The starting design is a 68-residue minibinder against an ankyrin repeat family protein from Amygdaloideae, possibly a single domain of it.

Target sequence: MATDLEDEHIVEELVQLMSEEDLELKDNEGWTALALAAQRGNIKMVECMVRKSKKILSIPTEEENMTPILHASINEHWDVVDYLYSVTPLQDLMPEKGPYGATLLRNFIIGMKFGSLPSKI

Starting binder sequence: SPSRPFRLALEIAEELLSGRLSPEEADEILDDAREALEEAEDDEADEEEIEELSFVIRIVQLMVKRRQ

Here is the predicted structure of the unmutated complex.
């Protein structure tokens, strides 16, 4: 219990020290901080970053060309996917390029939210 | 969950922003952390701890990179 509370405070403080420019920057492998947190499933860090900047929701990783919500979905971090879906306008989740990225993710989210739907949406 | 890697990341970030730690000194700390990560991999250390350390190193790298 005390350790879990300390972890949440430490994560919040770390993100508070990051500027919006820090959040938009890609590391040497082409990843933003939000994409790293989403891939990892760190929901608290994801929430803290998104509260600071909405622009980062749509910044894809360079090599994969995948936005943070797709990284979370592929790694089955459904709490992160649910949160990111709730804060991102649908237009931004479904870029007009690439027929598989946003459309596949949208179908994934719909299937996950309904849970027991076997076949049709 | 592992608070030590996040505590280290926070300490580096705070020292960097206060000016008590230069970006060059932060790079040196990150090199030490990377060496520790390599040793942990060689010793078959806990995969979760390795992933957490790798994650926090990359977060701090973004802050250092922007300030170099």
């Amino acid at each position: 219990m005390a350790t879990d509370l300390e972890d949440e405070h430490i994560v919040e403080e770390l993100v508070q020290l990051m500027s919006e420019e820090d959040l938009e920057l890609k590391d040497n492998e082409g990843w933003t901080a939000l994409a790293l947190a989403a891939q990892r499933g760190n929901i608290k860090m994801v929430e803290c970053m998104v509260r600071k900047s909405k622009k980062i929701l749509s910044i894809p990783t360079e090599e994969e060309n995948m936005t943070p919500i797709l990284h979370a979905s592929i790694n089955e971090h459904w709490d992160v996917v649910d949160y990111l879906y709730s804060v991102t306008p649908l237009q931004d989740l479904m870029p007009e390029k690439g027929p598989y990225g946003a459309t596949l993710l949208r179908n994934f989210i719909i299937g996950m939210k309904f849970g027991s739907l076997p076949s049709k949406i | 969950s592992p608070s030590r890697p996040f505590r280290l990341a926070l300490e580096i970030a705070e020292e960097l922003l206060s000016g008590r730690l230069s970006p060059e000194e932060a790079d040196e700390i990150l090199d030490d952390a990377r060496e520790a990560l390599e040793e942990a991999e060689d010793d078959e250390a806990d995969e979760e701890e390795i992933e957490e350390l790798s994650f926090v190193i990359r977060i701090v790298q973004l802050m250092v990179k922007r300030r170099q």

All structures here are computer models, and the effects on binding are predicted from them, not measured.

The binder sits on the target through its first and third helices. On helix 1, F6, L10 and L17 cover a largely hydrophobic strip that includes target I10, V11, L14 and L17. On helix 3, F55, I59, L62 and M63 extend that cover over target M18, L25, A33, L36 and M45. Around the edge, binder E51 and E52 pair with target R40, while binder R7, R58, R66 and R67 meet acidic side chains. Each mutant is made from the parent sequence, meaning the best design so far.

## Mutant 1: F6S

F6S is predicted to bind far worse than the starting design. Binder F6 rests against target V11 and M45, and with serine the complex cannot be modelled reliably. A small polar side chain probably leaves this hydrophobic patch uncovered.

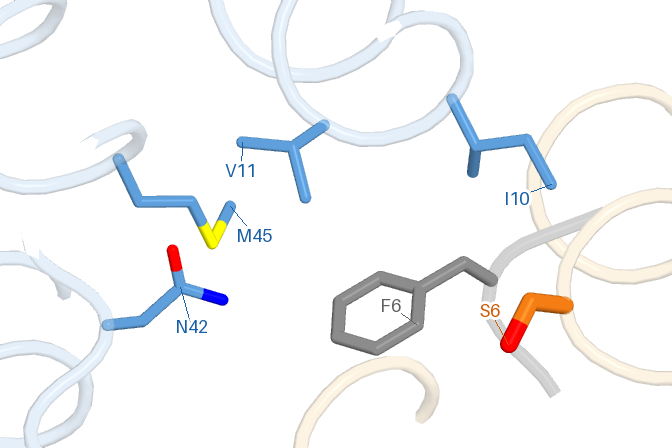
F6S near target I10, V11 and M45, with the old side chain in gray, the new one in orange and target residues in blue. The close-ups each come from a single predicted structure, whose polar contacts are dashed; some don't hold up in repeat predictions, and the text doesn't count them.

## Mutant 2: L17N/L62Y

L17N/L62Y ranks far worse. Binder L17 originally touches target L17, and binder L62 fits among target L25, K26, D27 and A33. The mutant has no trustworthy placement. Asparagine may be too polar or tyrosine too bulky, but their effects cannot be separated.

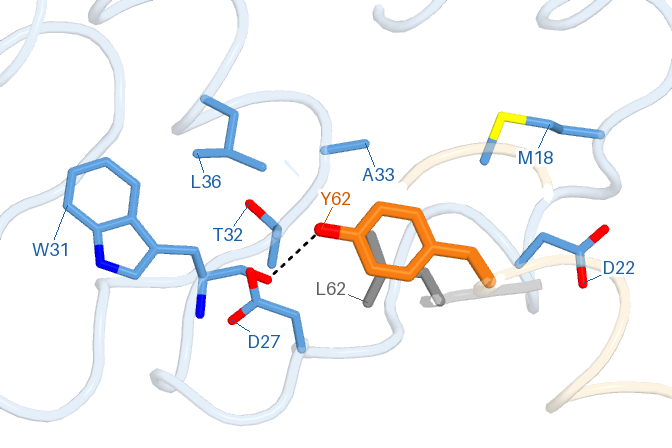
L62Y among target residues including D22, D27, W31 and A33.

## Mutant 3: L17P

With L17P, the modelled interaction gets much weaker. The parent's leucine meets target L17, whereas the mutant finds no convincing fit. Proline lacks a backbone amide hydrogen, so it may distort helix 1 as well as shrinking the hydrophobic contact.

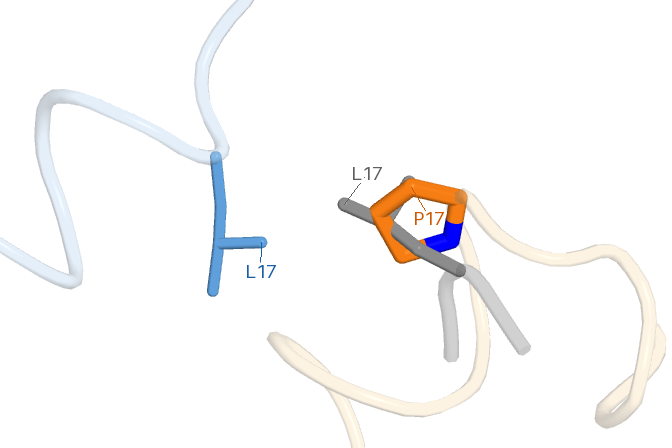
Binder L17P beside target L17.

## Mutant 4: E52P

E52P underperforms badly in silico. It removes the glutamate that forms a salt bridge with target R40, and the binder's position becomes uncertain. Both the lost charge and a proline inside helix 3 are plausible causes.

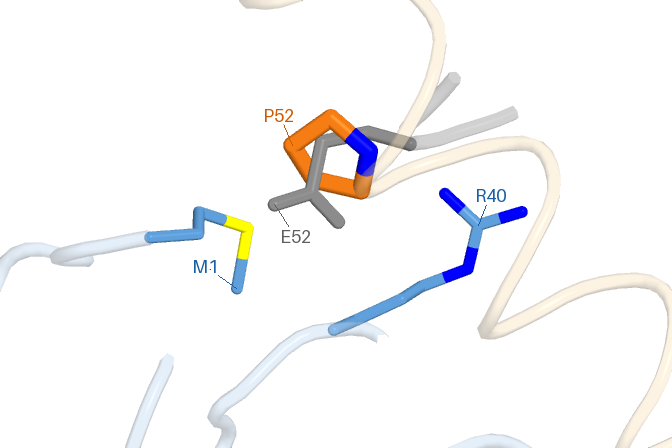
E52P with target M1 and R40.

## Mutant 5: E52Q

E52Q also ranks far worse. Glutamine keeps glutamate's size and suits a helix but cannot form the salt bridge to target R40, and no dependable complex emerges. This suggests that the charge matters in the starting design.

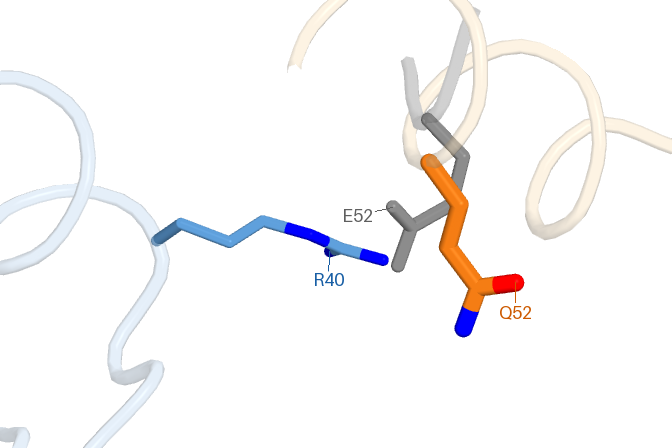
E52Q next to target R40.

## Mutant 6: F55W/R66F

F55W/R66F is predicted to bind much worse. Binder F55 lies against target L36, A37, R40 and M45, while binder R66 forms a salt bridge with target D22. The mutant's arrangement is unresolved. Tryptophan could crowd the first site, and phenylalanine seems ill suited to the acidic second one.

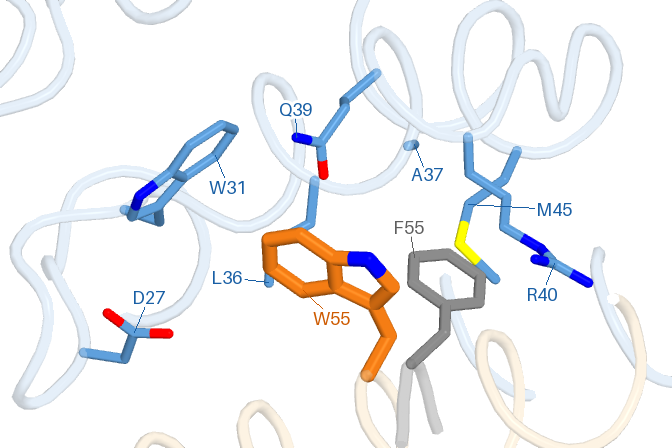
F55W laid onto the parent's pose, near target L36, A37, R40 and M45.

## Mutant 7: L62I

L62I outperforms the starting design in silico and becomes the parent sequence. Isoleucine keeps the contacts with target L25, D27 and A33 and gives up the one with K26. Its branch nearer the backbone may fit more neatly, though the contacts alone do not explain the gain.

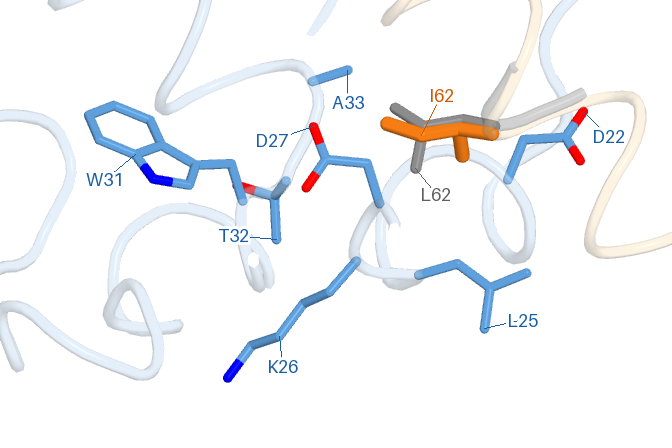
L62I against target L25, K26, D27 and A33.

## Mutant 8: L10F/F55E

The modelled interaction weakens sharply with L10F/F55E. In the parent, binder L10 nestles among target I10, E13, L14 and L17, and binder F55 covers the patch around target L36. The mutant cannot be placed with confidence. Burying glutamate is probably costly even near target R40, and the larger ring at position 10 may add to the problem.

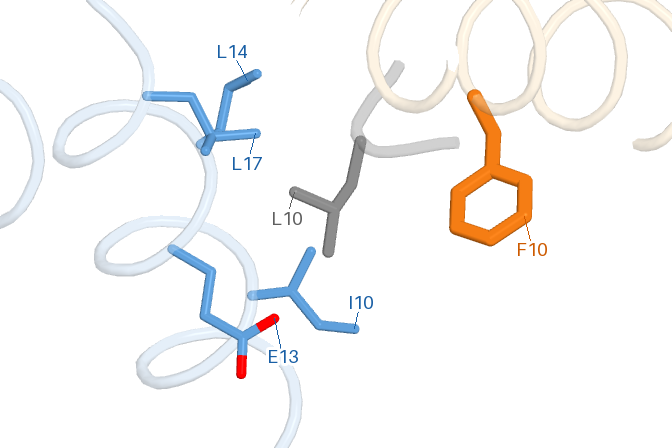
L10F overlaid on the parent's pose, with target I10, E13, L14 and L17.

## Mutant 9: E14Y/R66K

E14Y/R66K ranks far worse than the parent sequence. Binder E14 sits near the like charge of target E13, whereas the tyrosine hydrogen-bonds to E13 and touches target L17. Lysine at binder position 66 shifts the salt bridge from target D22 to E21 and hydrogen-bonds to target S19. These contacts look reasonable and leave the drop unexplained.

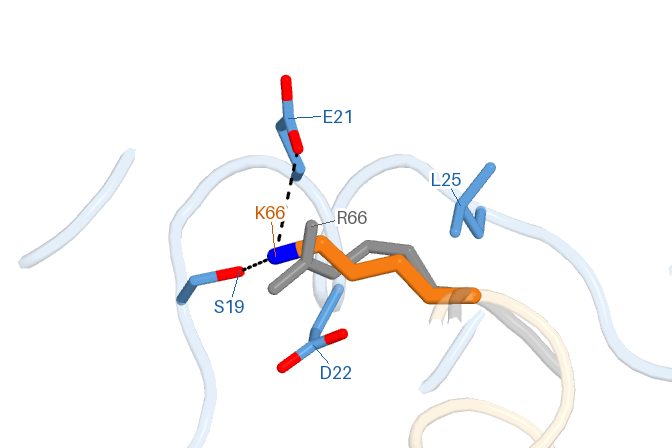
R66K with target S19, E21, D22 and L25.

## Mutant 10: M63E/K65D

In silico, M63E/K65D underperforms by a wide margin. Binder M63 lies on target L17 and M18, and binder K65 hydrogen-bonds to the backbone of target K26. No clear binding mode remains. Besides removing those side chains, the substitutions probably bring unwelcome negative charge near target D22 and D27.

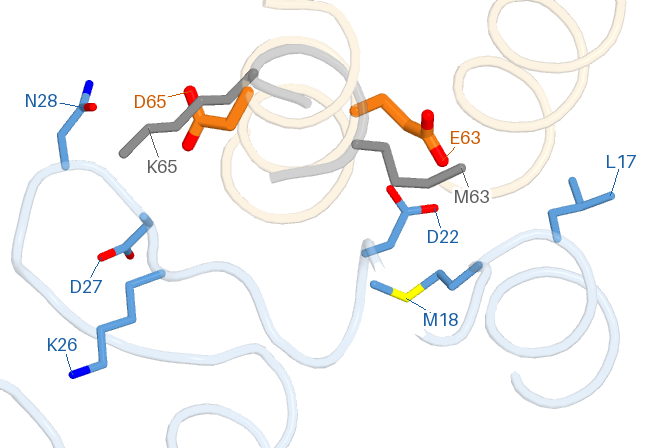
M63E/K65D placed on the parent's pose, near target L17, M18, D22, K26 and D27.

## Mutant 11: E48D/E52L

E48D/E52L ranks about level with the parent sequence and is not carried forward. Both glutamates form salt bridges with target R40 in the parent. Afterwards, the shorter D48 hardly reaches it and L52 leans against it. Nonpolar contact may make up for the lost charge pairing, which glutamine perhaps cannot do, although E52Q belongs to a different background.

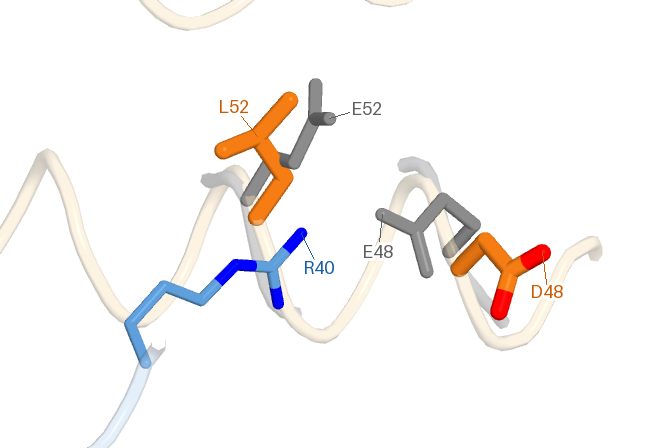
E48D/E52L around target R40.

## Mutant 12: R7K/M63A

Predicted binding is far worse for R7K/M63A. In the parent, binder R7 pairs with target E6 and touches I10, while binder M63 covers target L17 and M18. The mutant's fit is uncertain. Alanine plausibly leaves a gap, but lysine's shorter reach could also contribute.

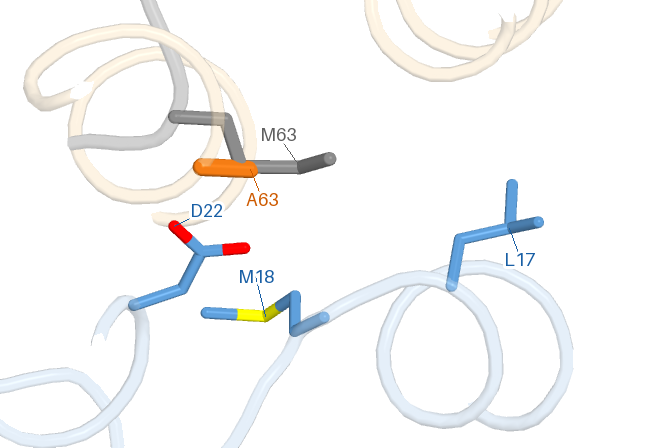
M63A facing target L17, M18 and D22.

## Mutant 13: S3Q/R66N

S3Q/R66N is predicted to bind better, and both substitutions join L62I in the parent sequence. Binder S3 only grazes the target, but the longer glutamine reaches target T3 and hydrogen-bonds to E6. Binder N66 stays against target E21 and L25, replacing the salt bridge to D22 with a hydrogen bond. Elsewhere, binder R34 gains a salt bridge with target E29. Neither substitution can be credited alone.

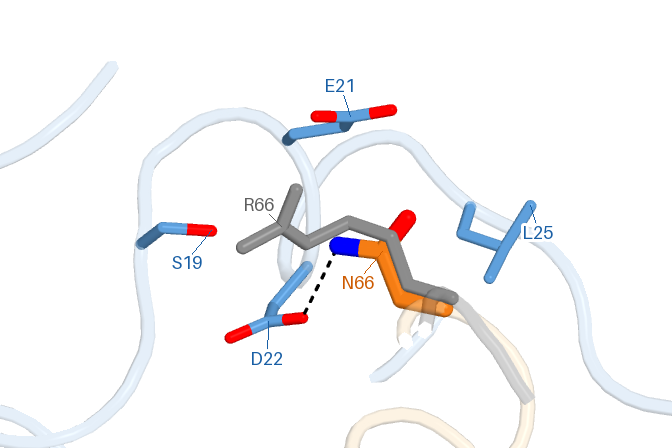
R66N beside target S19, E21, D22 and L25.

## Mutant 14: R58V/M63F

R58V/M63F makes the modelled interaction far weaker. Binder R58 forms salt bridges with target D27 and E29, which valine cannot do. A rigid ring may also suit target L17 and M18 less well than flexible methionine. With no reliable model of this complex, either could be responsible.

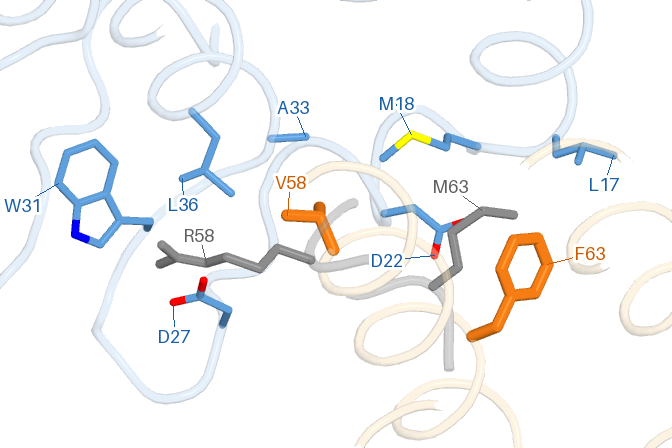
R58V/M63F with target residues including L17, M18, D27 and L36.

## Mutant 15: A9Q

A9Q ranks much worse. Binder A9 just brushes target L14, and glutamine makes no consistent target contact. Other binder residues shift: F6 leaves target V11 and M45 for D7, I59 loses target L36, and both I59 and V60 meet target L14. The larger side chain appears to disturb how the helices sit.

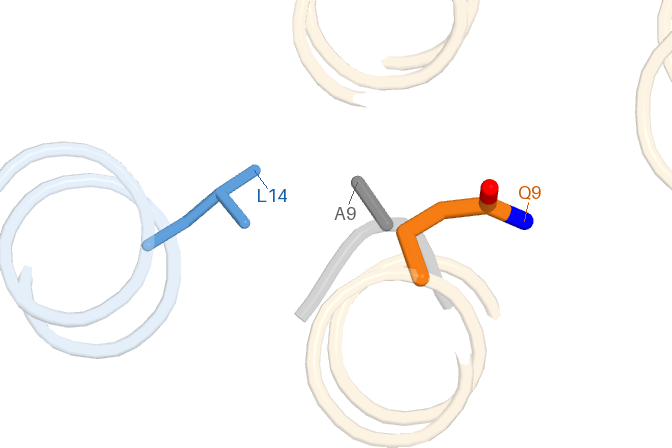
A9Q near target L14.

## Mutant 16: E14R/L17V

With E14R/L17V, the modelled interaction gets stronger, and the pair enters the parent sequence. Arginine turns the like-charge encounter with target E13 into a salt bridge and also touches target L17, which binder V17 still contacts. Binder R34 loses its bridge to target E29, and binder I59 its contact with target M45. The charge reversal is a likely contributor, but it is not tested alone.

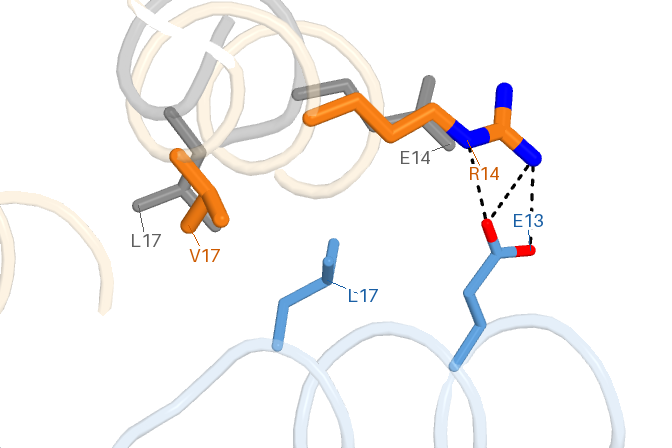
E14R/L17V opposite target E13 and L17.

## Mutant 17: I62L/R67Y

I62L/R67Y greatly underperforms the parent sequence in silico. Leucine trades contacts with target D22 and T32 for L25 and K26. Tyrosine loses binder R67's salt bridge to target D22 and finds no lasting partner. Undoing the earlier gain at position 62 and removing that bridge may both hurt.

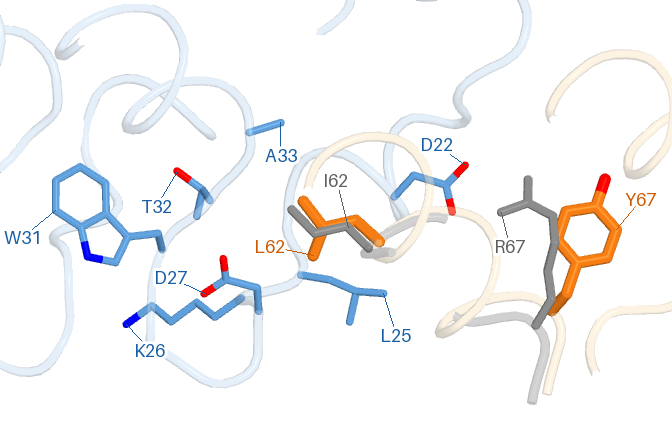
I62L/R67Y with target D22, L25, K26 and T32.

## The final design

The best design is mutant 16, which carries S3Q/E14R/L17V/L62I/R66N. It ranks far better than the starting design, and its interface is predicted with confidence.

Final binder sequence: SPQRPFRLALEIARELVSGRLSPEEADEILDDAREALEEAEDDEADEEEIEELSFVIRIVQIMVKNRQ

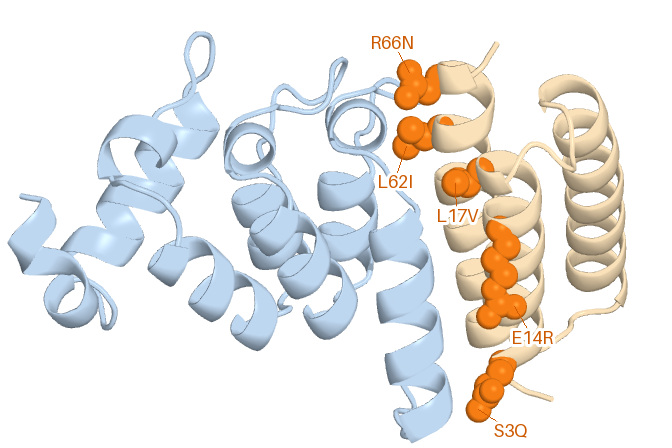
The final complex, with the target in pale blue, the binder in pale orange and side chains changed from the start as orange spheres.

## What this target wants from a binder

The predictions favor a hydrophobic face built from binder F6, L10, V17, F55, I59, I62 and M63. Position 6 appears to need a large nonpolar side chain, position 62 does better with isoleucine than leucine, and position 17 accepts leucine or valine. Support for keeping L10, F55 and M63 comes from their contacts and from double mutants, while I59 is never varied.

At the rim, the favored design matches the target's charges: binder R14 to target E13, R58 to target D27 and E29, R67 to target D22, and E51 to target R40. Hydrogen bonds link binder Q3 to target D7 in the final model, K65 to target K26 and N28, and N66 to target D22. Binder position 52 fares well as glutamate, or as leucine alongside E48D.

The predictions disfavor proline in either contact helix, serine at position 6 and glutamine at position 9 or 52. Less certainly, because the evidence comes from paired substitutions, they also argue against acids or larger aromatic rings in the hydrophobic face and against removing binder R58 or R67.